Biochemist: The target is PTS sugar transporter subunit IIB from Eubacteriales: MSFDPGKRYKFLCCCGAGLGSSQMLASKLRMVCSKRGIQAKVDVASAGEGVGAAPRYDATFCNKNFVKVLAKAEAKGTKIYGLDNVINADEINQNLDLFFGEG

The starting minibinder is: DFFTYEEKKEAAKLLVEIFSKEKKQMADFFYAQKRSFYSEKNPSRDKLKDILANLEAAEDFFKKNSKDPEFFRLLLKTRQLIKKVKKKLN

Predicted starting complex, target first:
């Protein structure tokens, strides 16, 4: 997807049985988006909630262990990006580059 | 609905496979479903079906492992919540 600076993107962060790691990922994703000038609404969910919610978002970010669980959501209109380290800004940037067709 | 109930059940089984490696993760999985159920006064039917599929997968795991007192306690809690979710679906 090409980057549109006038668009407000919808991103979901979901990993883990609870919310803890999802919130850490979301906090880091918001910081990276701000630094890059990306307007984004970033929501959090547990992995169980994320499976059903993901189709409502432009992209869903998660720990790589959940990519297989979320894979069917790509057919429904979201793109799924798994991270090895959910607080690693370099991985987040790499996945945003892929989402915008730059990586 | 984005997914059939059968697809929701399949996803729930995969999540249990991931979380069943640690007792704490299975407990967290159950409590996340409880939190999700009570987070809104009137959850959508699609959200209720997601919760139900996850709870049924958790129930199966807790039942098969109910010799552990903590898993037996979680089994009872899961069954109670399933009843409440099904009542909202009717």
């Amino acid at each position: 997807m090409s980057f549109d600076p006038g668009k407000r993107y919808k991103f979901l962060c979901c990993c883990g049985a609870g919310l803890g790691s999802s919130q850490m990922l979301a906090s880091k994703l918001r910081m990276v988006c701000s630094k890059r000038g990306i307007q984004a609404k970033v929501d959090v969910a547990s992995a169980g909630e994320g499976v059903g919610a993901a189709p409502r978002y432009d992209a869903t970010f998660c720990n790589k262990n959940f990519v297989k669980v979320l894979a069917k959501a790509e057919a429904k209109g979201t793109k799924i990006y798994g991270l090895d380290n959910v607080i690693n800004a370099d991985e987040i940037n790499q996945n945003l580059d892929l989402f915008f067709g730059e990586g | 609905d984005f997914f059939t109930y059968e697809e929701k059940k399949e996803a729930a089984k995969l999540l249990v496979e991931i979380f069943s490696k640690e007792k704490k993760q299975m407990a967290d999985f159950f409590y996340a479903q409880k939190r999700s159920f009570y987070s809104e006064k009137n959850p959508s039917r699609d959200k209720l079906k997601d919760i139900l599929a996850n709870l049924e997968a958790a129930e199966d795991f807790f039942k098969k492992n109910s010799k552990d007192p903590e898993f037996f306690r979680l089994l009872l809690k899961t069954r109670q919540l399933i009843k409440k979710v099904k009542k909202k679906l009717n």

Structural biologist: Every structure and binding outcome here is computed, not measured.

Biochemist: How would you categorise F2L with A11L: affinity-enhancing, reducing or neutral?

Structural biologist: The binder's loop residue Phe2 rests on target Pro55 and Arg56, with a backbone hydrogen bond to Lys76. Its Ala11, in helix 1, meets target Val51. The pair is predicted to be strongly affinity-reducing. Leu2 keeps the old contacts and Leu11 adds target Val69 and Lys72, but neighbours shift: binder Leu14 loses target Val69, and binder Leu15 trades target Phe66 for Val51. Extra bulk may disturb the helix's fit.

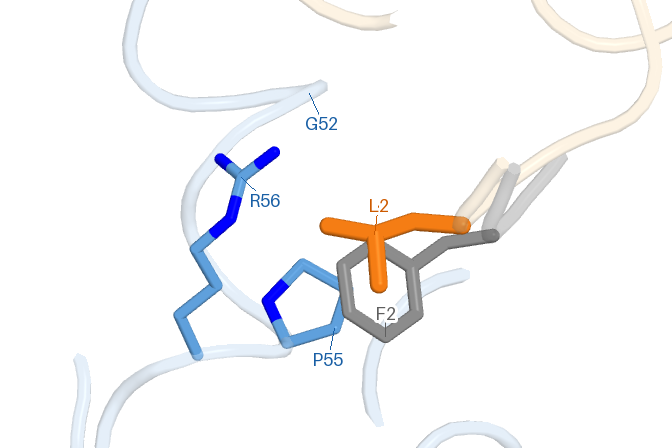
F2L beside target Pro55 and Arg56, with the old side chain gray, the new one orange and target residues blue. Dashes in these pictures mark polar contacts in a single prediction; only those that persist from model to model count as bonds in the text.

Biochemist: Is the mutant with F2T and R35P a stronger or weaker binder than the parent, still our starting design?

Structural biologist: Besides Phe2 on target Pro55 and Arg56, this replaces Arg35 in helix 2, which grazes target Gly18 and Leu19. It is predicted to be much weaker, and cannot be placed reliably on the target. Threonine offers less packing surface and proline can break a helix, so either could be responsible.

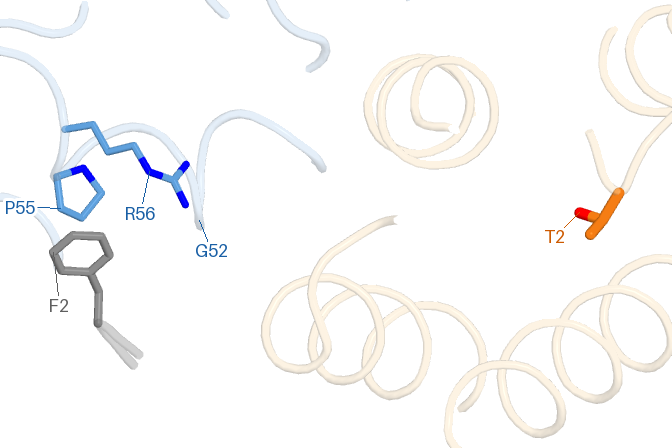
F2T overlaid on the parent's pose, near target Pro55 and Arg56.

Biochemist: Would A32H with S36R be preferred over the parent?

Structural biologist: Both sit in binder helix 2. Ala32 brushes target Ala17 and Ser46, while Ser36 lies against target Glu49 and hydrogen-bonds to it. No, the predictions favor the parent by far. No dependable binding arrangement emerges. Arginine could in principle pair with that glutamate, but this face may lack room for larger side chains.

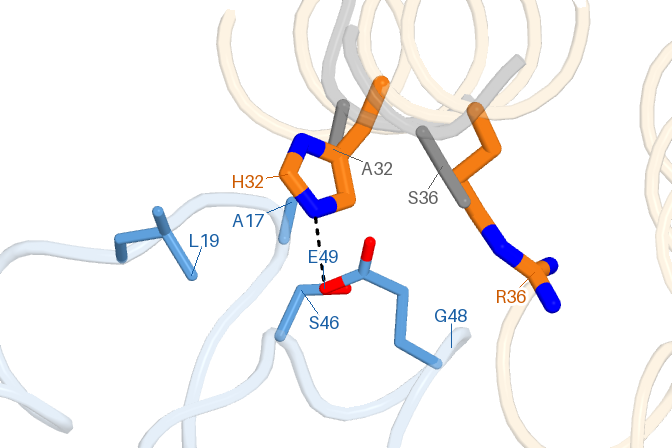
A32H and S36R with target Ala17, Ser46 and Glu49.

Biochemist: Should I prioritize R35K with N54D?

Structural biologist: The binder's Arg35 only skims target Gly18 and Leu19, whereas its Asn54, in helix 3, hydrogen-bonds to the backbone of target Gly48. No, predicted binding falls sharply, and the mutant's placement is uncertain. Lysine preserves the charge, so I suspect the aspartate, which cannot donate a hydrogen bond as asparagine does.

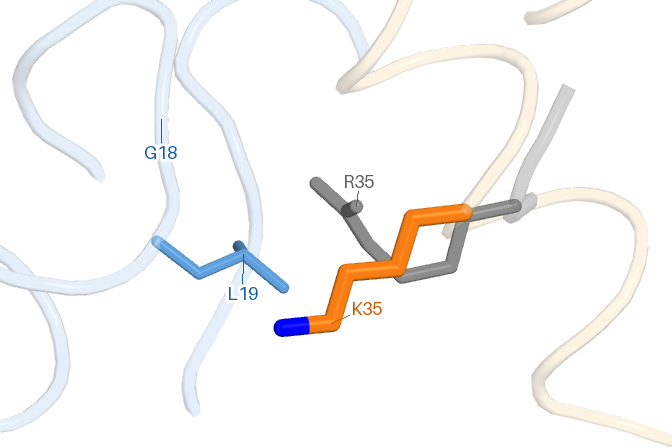
R35K near target Gly18 and Leu19.

Biochemist: With E7H and I18E, would the binder hold on more firmly?

Structural biologist: In its first helix, Glu7 lightly touches target Lys72, and Ile18 sits against target Phe66. No, the modelled hold is far less firm. His7 leans on that lysine and Glu18 still meets the ring, but binder Glu10 loses its salt bridge to target Lys72. Both that loss and a charge placed against a nonpolar surface are plausible costs.

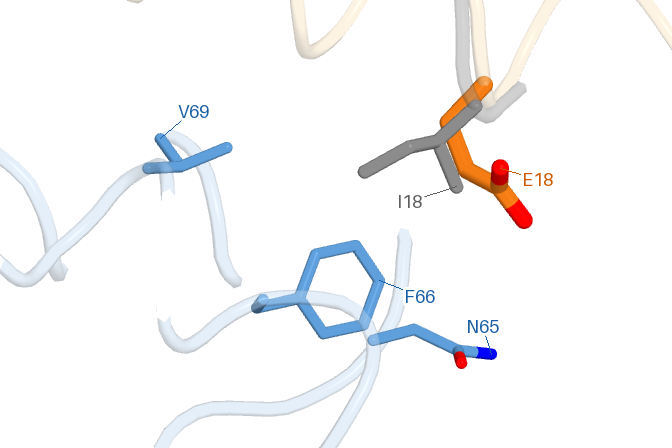
I18E among target Asn65, Phe66 and Val69.

Biochemist: If the binder carried A11R and I18R, would binding get stronger?

Structural biologist: These helix 1 positions cover target Val51 and Phe66, respectively. No, it is expected to weaken greatly. There is no trustworthy complex to inspect, but long, charged side chains probably suit this hydrophobic patch poorly.

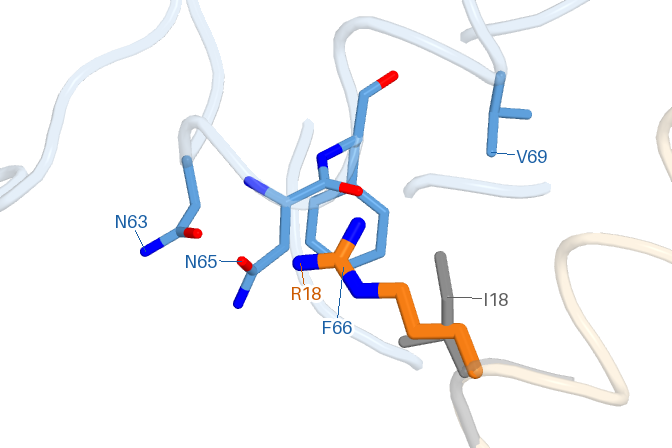
I18R superimposed on the parent's pose, near target Asn65, Phe66 and Val69.

Biochemist: How would you classify the effect of F3M with I18L?

Structural biologist: The binder's loop residue Phe3 nestles among target Pro55, Lys72, Ala73 and Lys76, while its Ile18 contacts target Phe66. The pair reduces computed affinity. Leu18 retains its partner, but Met3 contacts just target Val51 and Lys72, and binder Phe2 loses its backbone hydrogen bond. The loop may sit less well, though leucine's different shape could also matter.

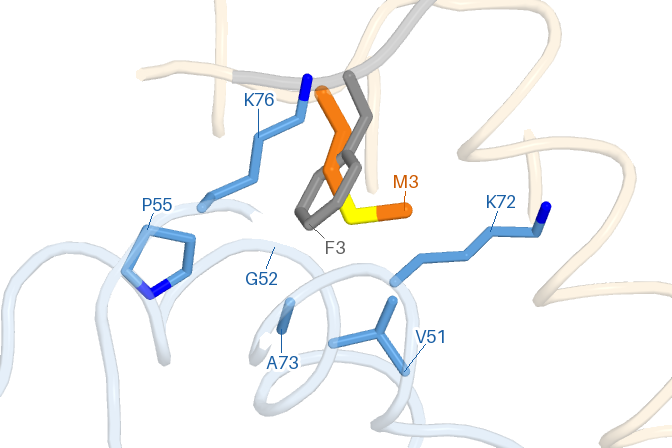
F3M with target Val51, Pro55, Lys72, Ala73 and Lys76.

Biochemist: Does F29L with A32E make a stronger or weaker binder?

Structural biologist: From helix 2, Phe29 grazes target Ala17 and Gly48, and Ala32 grazes target Ala17 and Ser46. The prediction is much weaker, with no convincing docked position. Both mutants that enlarge Ala32 fare badly, suggesting limited space there, although each includes another replacement.

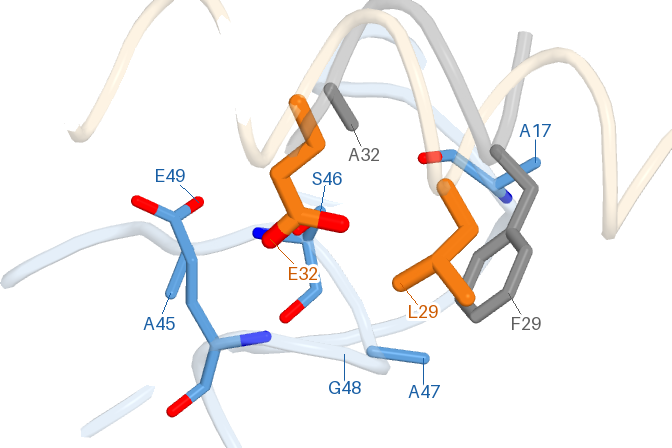
F29L and A32E laid over the parent's pose, beside target Ala17, Ser46 and Gly48.

Biochemist: Would you prefer D28E with R35N to the parent for engaging the target?

Structural biologist: In binder helix 2, Asp28 rests against target Ala17, and Arg35 just reaches target Gly18 and Leu19. No, predicted binding is about equal, so the parent stays. Glu28 keeps the charge and the alanine contact, while Asn35 has no steady partner. The arginine appears dispensable here, which adds to my suspicion of N54D earlier.

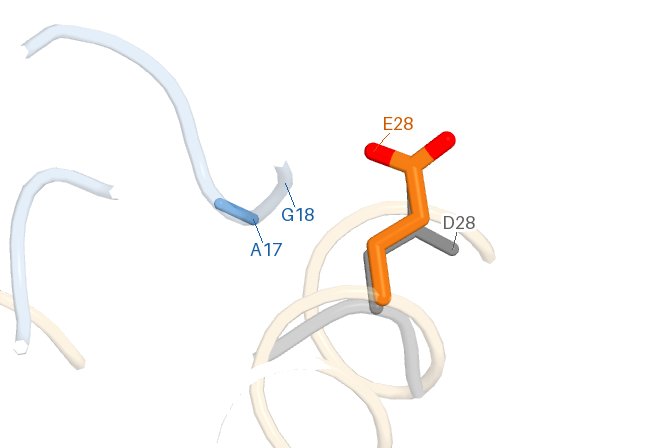
D28E next to target Ala17 and Gly18.

Biochemist: Does L14M with D50T deserve priority when I choose binders to make?

Structural biologist: Leu14, in binder helix 1, contacts target Val69, and Asp50, in helix 3, brushes target Gly52. Yes, predicted binding rises, and this becomes the parent. Met14 spans target Lys68 and Val69, while Thr50 lightly touches target Gly48 and Gly52. Flexible methionine may extend the packing, though removing the aspartate's charge could contribute too.

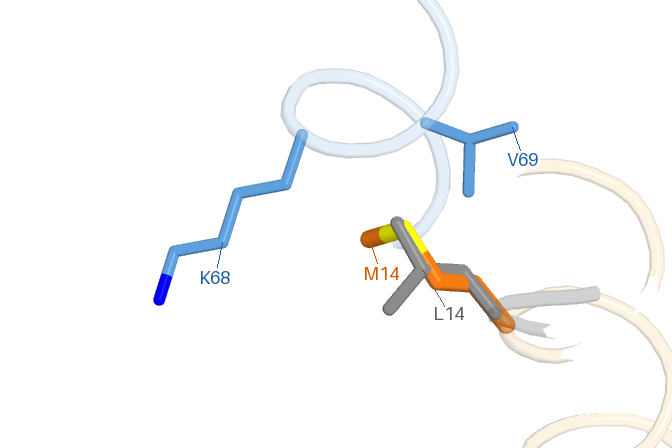
L14M alongside target Lys68 and Val69.

Biochemist: Would adding F3V and Q33E give that parent a firmer grip?

Structural biologist: Its Phe3 now lies on target Pro55, Lys72 and Ala73, and its Gln33, in helix 2, skims target Ser46 and Gly48. Yes, the modelled grip is firmer, and both replacements carry forward. Val3 keeps only target Lys72 and Ala73, Glu33 adds a faint touch on target Glu49, and binder Asp46 loses a salt bridge to target Arg56. These contacts don't explain the gain.

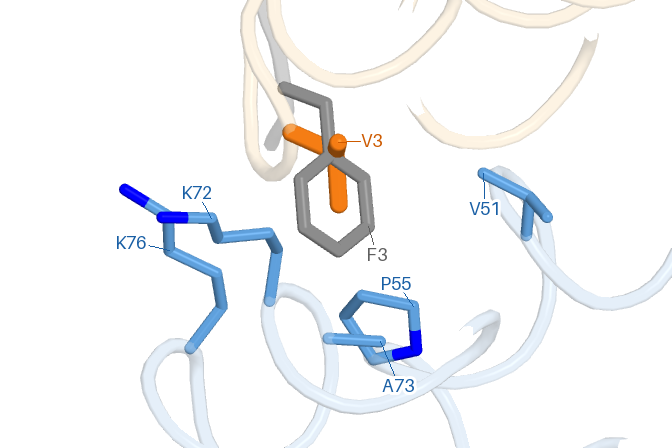
F3V near target Pro55, Lys72 and Ala73.

Biochemist: If this new parent carried K8R and T50E, would binding strengthen?

Structural biologist: Both make marginal contacts: Lys8, in helix 1, with target Val51 and Gly52, and Thr50 with target Gly48 and Gly52. No, computed binding weakens drastically, leaving no reliable pose. Glycines allow a close approach to the target's backbone, where larger charged groups may be hard to accommodate.

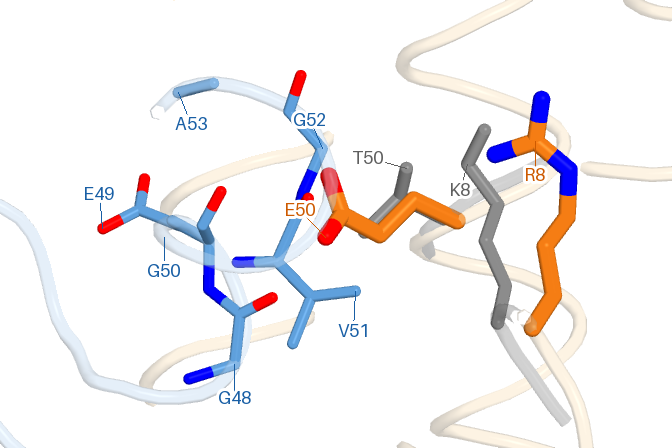
T50E and K8R overlaid on the parent's pose, around target Gly48, Val51 and Gly52.

Biochemist: Is E7R with D46A affinity-enhancing, reducing or neutral?

Structural biologist: In this parent, Glu7 lies against target Lys72 and forms a salt bridge with Lys76. Binder Asp46, in helix 3, grazes target Gly52. The prediction is strongly affinity-reducing. The bound geometry is uncertain, but arginine facing two lysines probably turns attraction into repulsion, and alanine removes another acid from the interface.

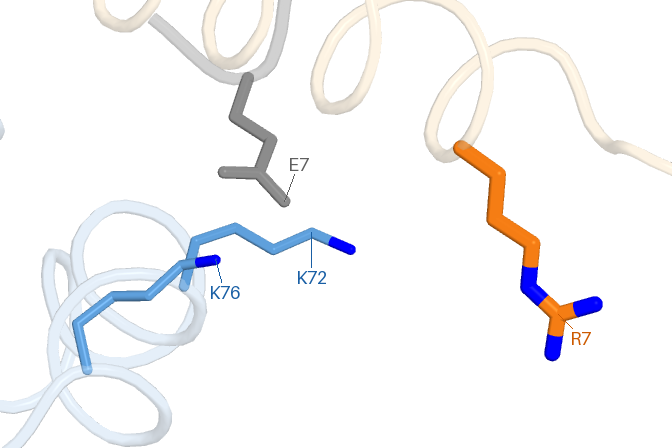
E7R placed on the parent's pose, beside target Lys72 and Lys76.

Biochemist: Is the mutant with E7D and F19N stronger or weaker than the parent?

Structural biologist: Binder Glu7 engages those same lysines, and Phe19, also in helix 1, covers target Gly16, Ala17 and Phe66. Far weaker, according to the prediction, and without a credible placement. Asparagine probably cannot replace the ring's nonpolar packing, and the shorter aspartate may struggle to reach its partner.

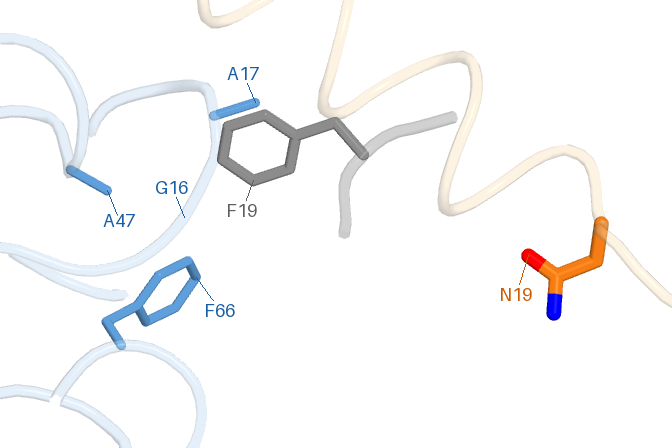
F19N superimposed on the parent's pose, with target Gly16, Ala17 and Phe66.

Biochemist: Would E22D with Q25E be preferred over the parent?

Structural biologist: The binder's loop residue Glu22 has no lasting target contact, and its Gln25, in helix 2, just reaches target Ala17. Yes, this mutant is predicted to bind better and becomes the parent. Neither position gains a contact, but the salt bridge between binder Asp46 and target Arg56 returns. The benefit may be indirect, and I can't assign it to either replacement.

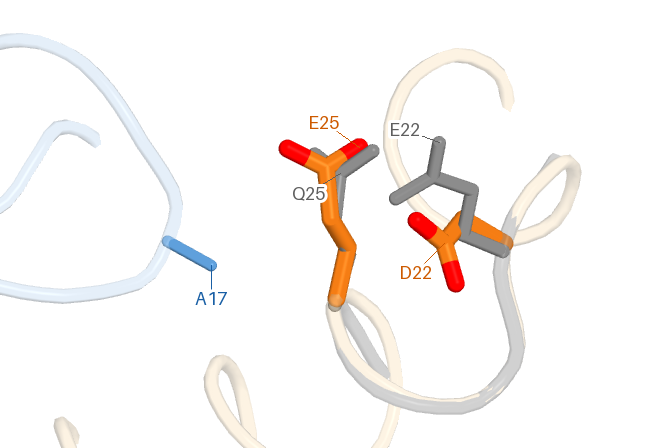
Q25E and E22D with target Ala17.

Biochemist: Should I prioritize V3L with F29W?

Structural biologist: Binder Val3 rests on target Lys72 and Ala73, while binder Phe29 brushes target Ala17 and Gly48. No, expected binding falls, so the parent stays. Leu3 and Trp29 keep the same partners. The added bulk gains nothing visible, but the contacts leave the decline unexplained.

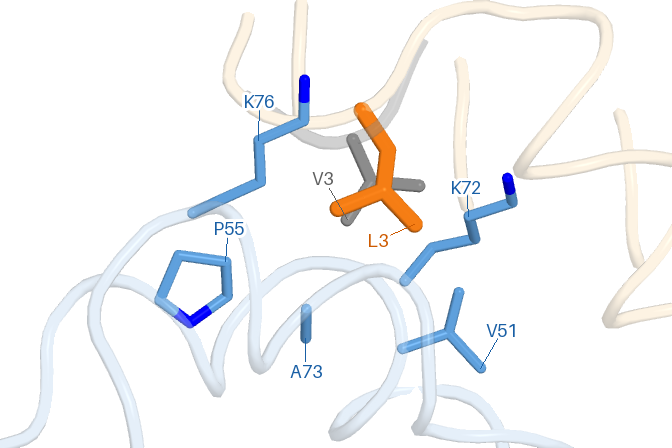
V3L beside target Lys72 and Ala73.

Biochemist: Which design comes out best overall?

Structural biologist: The one carrying L14M, D50T, F3V, Q33E, E22D and Q25E. It is predicted to bind far better than the start, with a confidently modelled interface: DFVTYEEKKEAAKMLVEIFSKDKKEMADFFYAEKRSFYSEKNPSRDKLKTILANLEAAEDFFKKNSKDPEFFRLLLKTRQLIKKVKKKLN

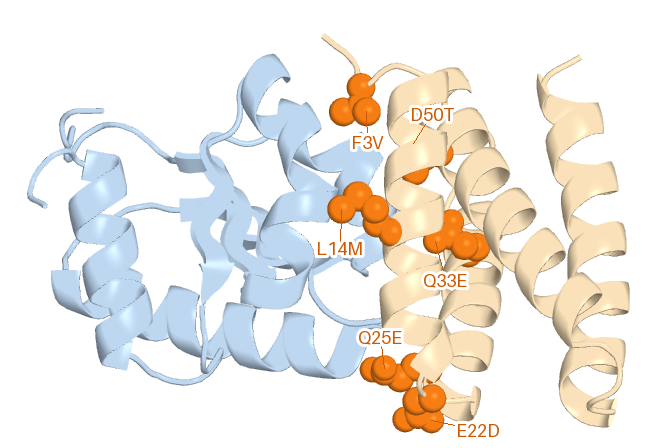
The final complex, with the target pale blue, the binder pale orange and side chains that differ from the start as orange spheres.

Biochemist: What does this target want from a binder?

Structural biologist: The predictions favor a nonpolar face on binder helix 1: small Ala11 against target Val51, flexible Met14 across target Lys68 and Val69, and Leu15, Ile18 and aromatic Phe19 around target Phe66. In the preceding loop, they favor Phe2 on target Arg56 and compact Val3 on target Lys72 and Ala73.

Polar residues complete the modelled interface. Binder Glu7 lies against target Lys72, binder Asp46 pairs with target Arg56, small binder Ser36 meets target Glu49, and binder Asn54 hydrogen-bonds to the backbone of target Gly48. Binder Arg35 rests on target Leu19, though asparagine there appears tolerated in the starting design.

Because the replacements come in pairs, individual preferences remain inferences. With that caution, the predictions argue against charged or polar groups on the nonpolar face, extra bulk at binder positions 11, 32, 36 and 50, proline within helix 2, a positive charge at position 7 and an acid at position 54.